The target is a glutaredoxin domain-containing protein from bdelloid rotifers, possibly just one domain of it. The site spans a helix, a neighbouring strand and a loop, and the binder is a nanobody. All structures and binding outcomes here come from computation, not measurement.

Target: MSGSTKNFVNNKVSARRIMVFGKSKDPDSHQVKQILEQYLLPKDSYEWIDIETRQDCKQMENYFRTLCFTDRRQTPYIFIDQLYFGSLFELNLSHKDGSLKNVLLK

Starting nanobody: DVQLVESGGGLVQAGGSLRLSCAASGFTFSDYIMYWGRQAPGKGREWVSGIIRSGDFAAYASSVKGRFTISRDNAKNTLYLQMNNLKPEDTALYYCVKDKYRGGVLIYSLRGFAYWGQGTQVTVSS

Numbering runs sequentially along each chain, not by an antibody scheme. The starting nanobody rests on the target's helix at Phe89, Glu90, Leu93, Lys96 and Asp97. Every swap is made in the nanobody, on the working design, meaning the best so far.

In which direction do aspartate in place of Tyr101 and glutamate in place of Tyr108 push binding?

Result: Sharply downward, by prediction. Tyr101 has no steady contact, while Tyr108 grazes the target's Phe69 and Leu83 to Phe85. The variant has no reliable pose. A charge may suit that greasy patch poorly, but neither swap is isolated.

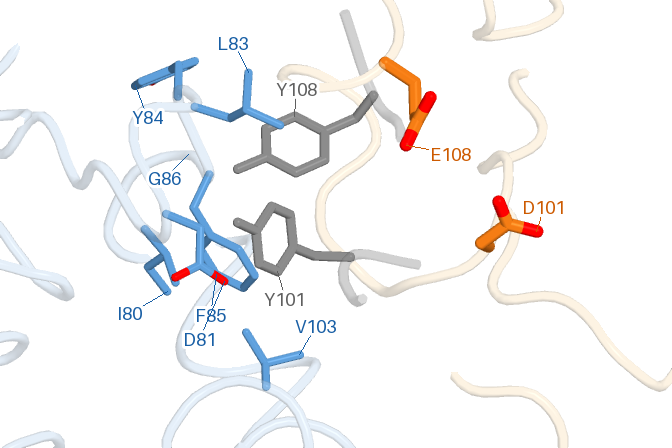
Aspartate and glutamate in place of Tyr101 and Tyr108 near target Leu83 to Phe85, with old side chains gray, new ones orange and target residues blue. Each close-up shows one of several predicted models, with close polar atoms joined by dashes; the text follows the consensus of the predictions, so the two can differ.

Is there any binding benefit from asparagine in place of Gly104?

Result: None; it is a large predicted liability. Gly104 makes no lasting contact, so contacts do not explain why the pose becomes uncertain. The CDR3 loop may need glycine's flexibility.

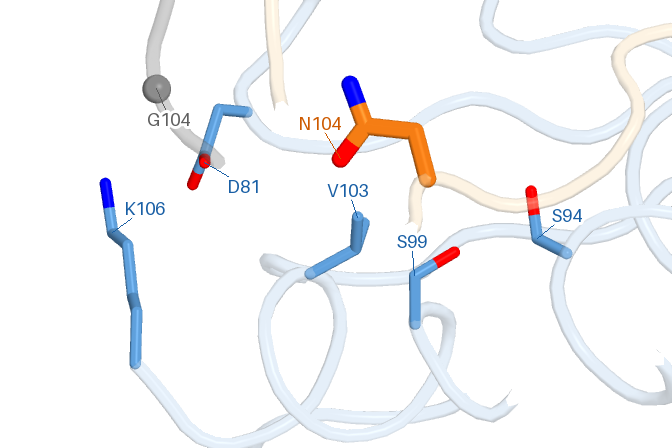
Asparagine in place of Gly104, overlaid on the earlier pose, with target Ser99 and Val103.

Does a design with valine in place of Ala59 outperform the working design?

Result: No, it is predicted to underperform badly. Ala59 nestles against the target's Phe89 and Leu93, whereas valine yields no dependable pose. There is probably room for little more than a methyl group.

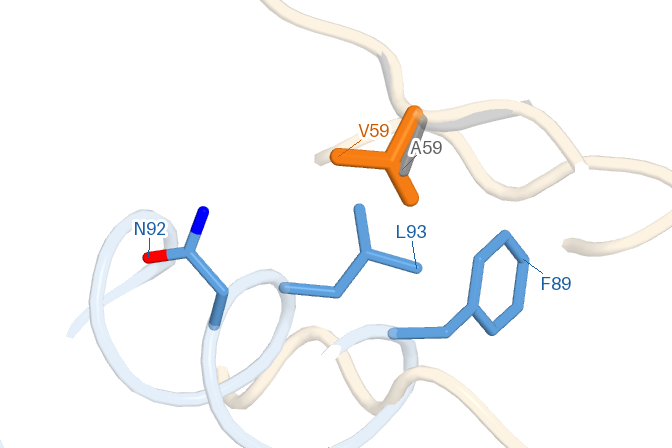
Valine in place of Ala59, overlaid on the earlier pose, with target Phe89 and Leu93.

Does binding improve with glutamate in place of Arg102 and alanine in place of both Val105 and Leu110?

Result: Yes, predicted binding improves, and this becomes the working design. None of the old residues touches the target steadily, nor does Glu102. Ala105 brushes target Phe85, Ala110 brushes target Leu67 and Phe69, and the binder's Leu106 now presses on Phe85. Smaller side chains may let CDR3 settle closer, though no single swap can take the credit.

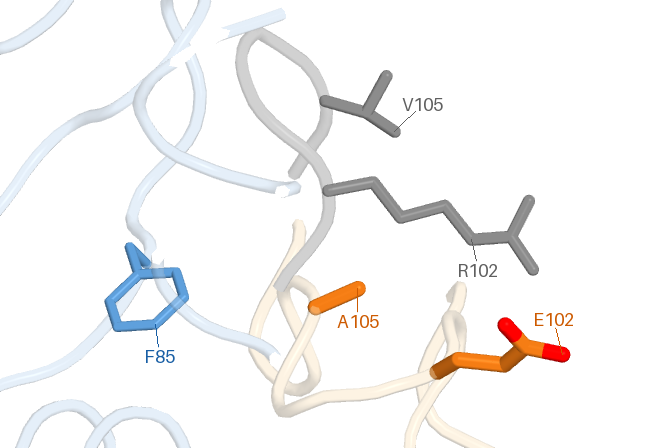
Alanine and glutamate in place of Val105 and Arg102, with target Phe85 and the old binder overlaid on the new pose.

Which way does isoleucine in place of Gly50 push binding?

Result: Steeply downward in the model. Gly50 lightly touches the target's Phe89 and Leu93, and isoleucine leaves no trustworthy pose. Even a hydrophobic side chain seems to crowd this spot.

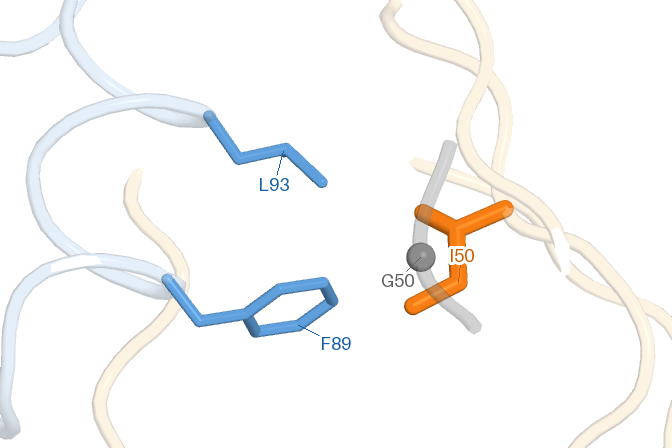
Isoleucine in place of Gly50, with target Phe89 and Leu93.

Any benefit from tyrosine in place of Phe113 and leucine in place of Ala114?

Result: Yes, a predicted benefit, and both are carried forward. Neither old residue has a steady contact; now Tyr113 lies against target Phe69 and Leu114 grazes it. The pose shifts, adding contacts with target Phe85, Glu90 and Ser94, while binder Leu106 leaves Phe85 and Gly103 loses a hydrogen bond to target Ser99. Covering Phe69's nonpolar ring plausibly helps.

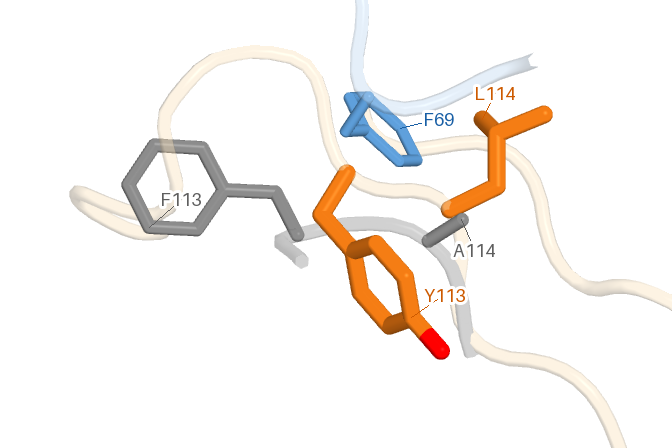
Tyrosine and leucine in place of Phe113 and Ala114, with target Phe69 and the old binder overlaid on the new pose.

Do lysine in place of Ile52, methionine in place of Ala59 and histidine in place of Gly104 outperform the working design?

Result: No, the design is predicted to fall far short. Ile52 sits on the target's Leu93, Lys96 and Asp97, Ala59 on Phe89 and Leu93, and Gly104 skims Ser99, Asn102 and Val103. No convincing pose remains. Blame is uncertain, but this again enlarges positions 59 and 104.

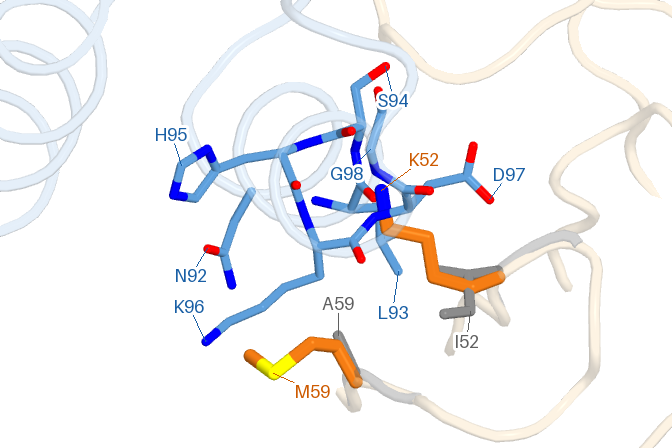
Lysine and methionine in place of Ile52 and Ala59, overlaid on the earlier pose, with target Leu93, Lys96 and Asp97.

Compared with the working design, does leucine in place of Tyr35 improve binding?

Result: Yes, computed binding improves, and the swap stays. Tyr35 contacts the target's Phe89, Glu90 and Leu93; leucine keeps only Phe89. The pose shifts, giving up some contacts with target Phe85 and Ser94, but the binder's Arg45 and Trp47 reach target Phe69, and Arg45 forms a backbone hydrogen bond with target Thr70. Less bulk apparently lets the framework approach that loop.

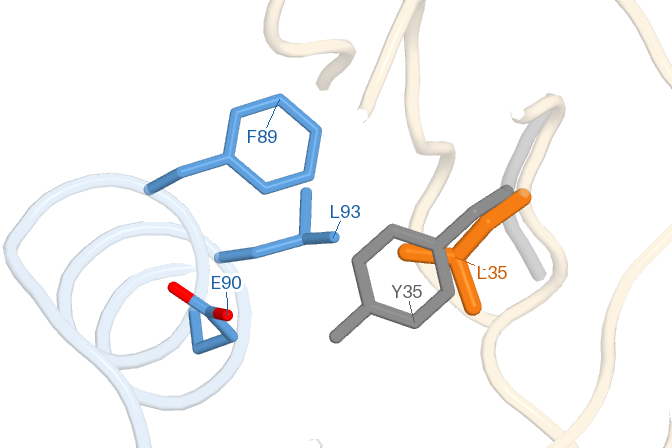
Leucine in place of Tyr35, with target Phe89, Glu90 and Leu93.

In which direction does leucine in place of both Ile52 and Tyr108 move binding?

Result: Far downward, as modelled. Ile52 lies against the target's helix, and Tyr108 now covers target Ile80, Leu83 and Phe85 while hydrogen bonding to Ile80's backbone. The variant finds no secure pose. Leucine lacks tyrosine's ring and hydroxyl, although the altered shape at 52 may also matter.

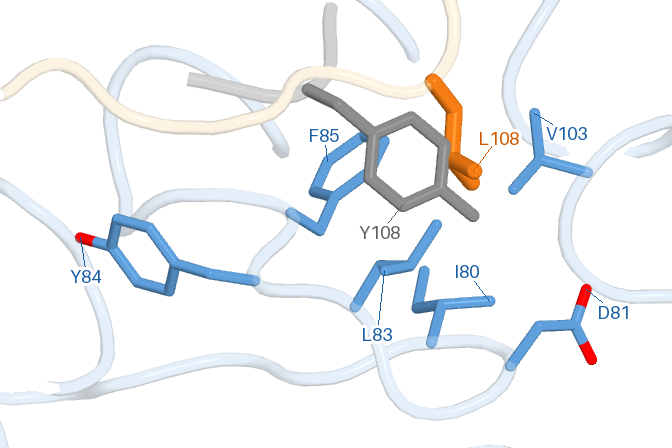
Leucine in place of Tyr108, with target Ile80, Leu83 and Phe85.

Is anything gained from phenylalanine in place of Ser109?

Result: No, it is a major predicted liability. Ser109 fits against the target's Phe69 and Glu90, hydrogen bonding to Glu90 and twice to Phe85's backbone. Phenylalanine merely leans on Phe85, and binder Arg45, Ala105 and Ile107 lose contacts too. This looks like a tight niche for a small polar group.

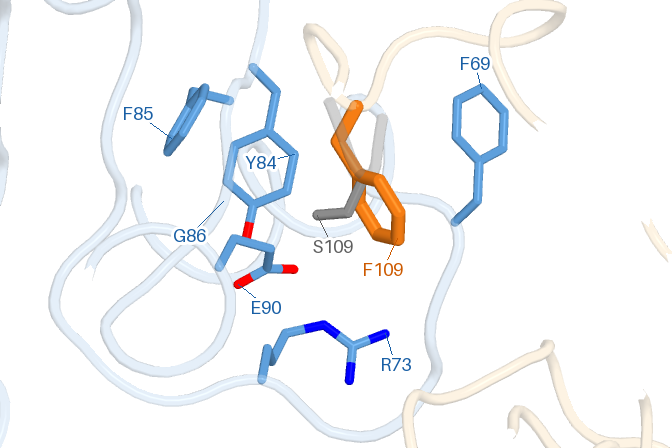
Phenylalanine in place of Ser109, with target Phe69, Phe85 and Glu90.

Would glutamate in place of Gly50 and isoleucine in place of Leu114 beat the working design?

Result: No, they are expected to do much worse. Gly50 skims the target's Phe89 and Leu93, and Leu114 rests on target Phe69; the variant cannot be placed with confidence. Crowding at 50 would fit both residues tried there, but the swap at 114 may contribute.

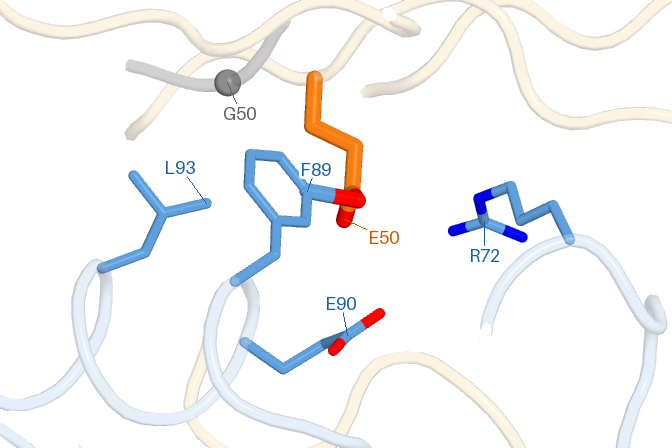
Glutamate in place of Gly50, with target Phe89, Glu90 and Leu93.

Is binding better with threonine in place of Ser109 and glycine in place of Arg111?

Result: No, predicted binding declines. Threonine keeps a hydroxyl yet only grazes the target, losing serine's hydrogen bonds. Arg111 hydrogen bonds to the backbone of target Leu67 and Cys68, while glycine makes no steady contact. Binder Tyr108 also loses its bond to target Ile80. Either swap could be loosening CDR3.

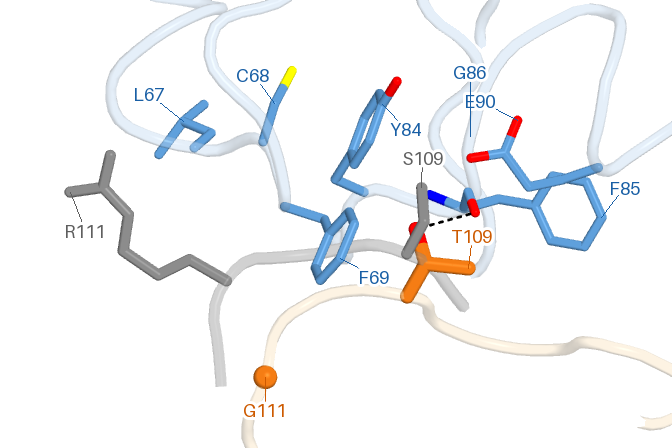
Threonine and glycine in place of Ser109 and Arg111, with target Leu67, Cys68, Phe85 and Glu90.

Where do tryptophan in place of Leu35 and histidine in place of Tyr113 take binding?

Result: A long way down, the model predicts. Tryptophan reaches beyond target Phe89 to Glu90 and Leu93, as tyrosine did, and histidine weakens Tyr113's contact, now with target Leu83. Binder Ser109 gains a backbone bond to target Tyr84, but Arg45 loses its bond and Ile107 leaves the helix. Bulk at 35 again seems unhelpful, though it is not isolated here.

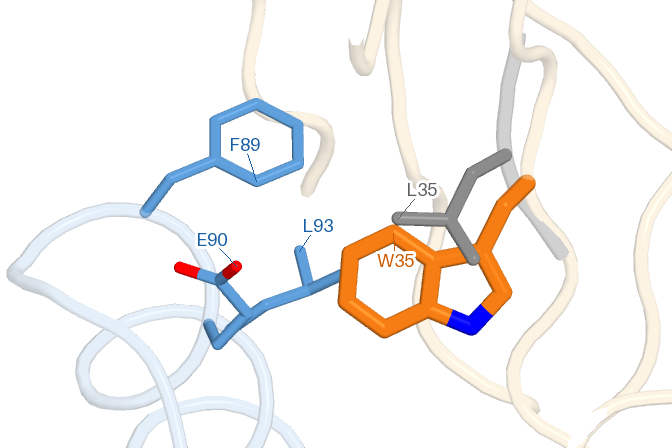
Tryptophan in place of Leu35, with target Phe89, Glu90 and Leu93.

Any benefit from tyrosine in place of Phe57, glutamate in place of Ala105 and leucine in place of Ile107?

Result: None; the predicted cost is large. Tyr57 keeps the contacts with target Leu93 and Lys96 and adds a hydrogen bond to Asn92. Glu105 touches target Val103, and its backbone bond to Ser99 passes to binder Gly103 and Gly104. Leu107 trades target Glu90 and Leu93 for Phe85. Binder Arg45 and Trp47 lose Phe69, a loss that may outweigh the new bonds.

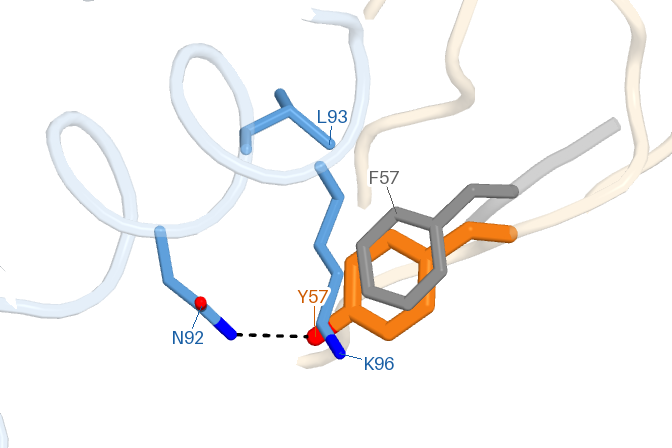
Tyrosine in place of Phe57, with target Asn92, Leu93 and Lys96.

Do valine in place of Ala105 and lysine in place of Ser109 outperform the working design?

Result: No, they underperform in the prediction. Valine exchanges the backbone bond to target Ser99 for contact with Val103. Lysine lies on target Leu83 without serine's hydrogen bonds, and binder Tyr108 comes off target Ile80. Losing those bonds, common to every swap at 109, is a likely contributor.

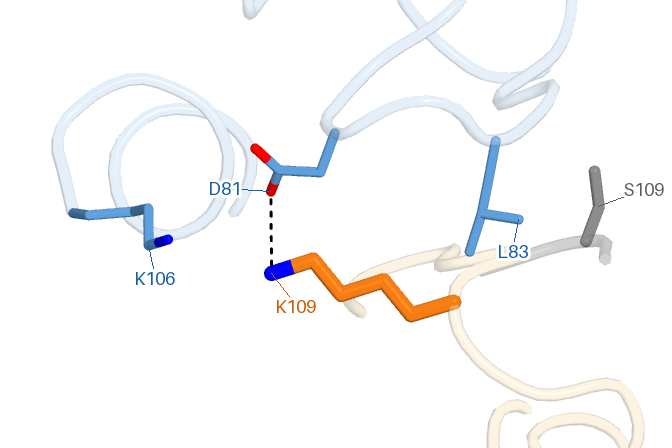
Lysine in place of Ser109, with target Asp81 and Leu83 and the old binder overlaid on the new pose.

Against the working design, does tryptophan in place of Tyr108 improve binding?

Result: No, modelled binding declines steeply. Tryptophan keeps target Phe85 and reaches Glu90, but loses Leu83, Ile80 and the hydrogen bond. Binder Arg45, Leu106 and Ile107 also lose contacts. Tyrosine's particular shape and hydroxyl seem to matter more than ring size.

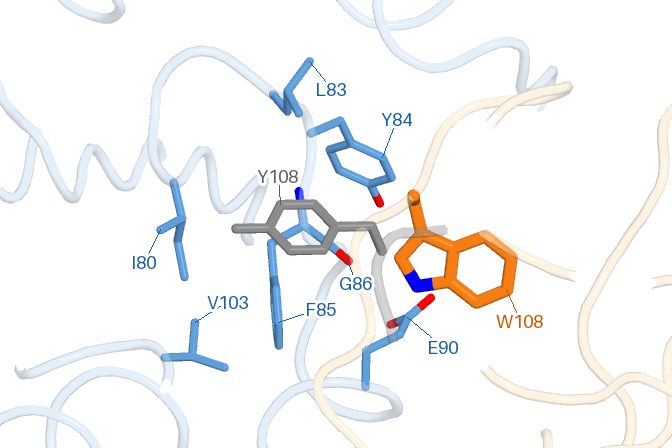
Tryptophan in place of Tyr108, with target Ile80, Leu83, Phe85 and Glu90.

The best design overall carries Leu35, Glu102, Ala105, Ala110, Tyr113 and Leu114. It is predicted to bind far better than the start, with a confidently modelled interface.

Final nanobody: DVQLVESGGGLVQAGGSLRLSCAASGFTFSDYIMLWGRQAPGKGREWVSGIIRSGDFAAYASSVKGRFTISRDNAKNTLYLQMNNLKPEDTALYYCVKDKYEGGALIYSARGYLYWGQGTQVTVSS

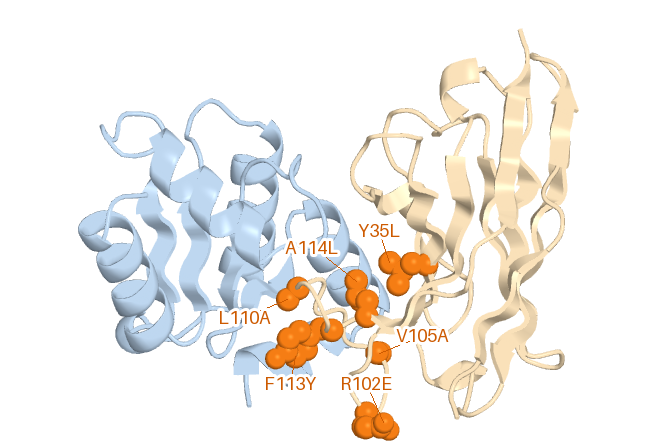
The whole final complex, with the target pale blue, the binder pale orange and side chains that differ from the start as orange spheres.

So what does this target want from a binder?

The predictions favor nonpolar cover for its Phe89 and Leu93 helix, from binder Ile33, Leu35, Trp47, Ile52, Phe57 and Ile107, with Arg53 forming a salt bridge to target Asp97. Along the target's strand, they favor tyrosine at 108 and serine at 109, which combine close fit with hydrogen bonds. The target's Phe69 loop takes packing from binder Arg45, Trp47, Leu114 and Trp116, and hydrogen bonds from Arg45 and Arg111.

The predictions also favor keeping binder Gly50, Ala59 and Gly104 small, and avoiding large rings at 35 or any of the tested replacements at 108 and 109. An added contact tends not to pay when it costs the hydrogen bonds that seat CDR3 or the framework's hold on the target's loop.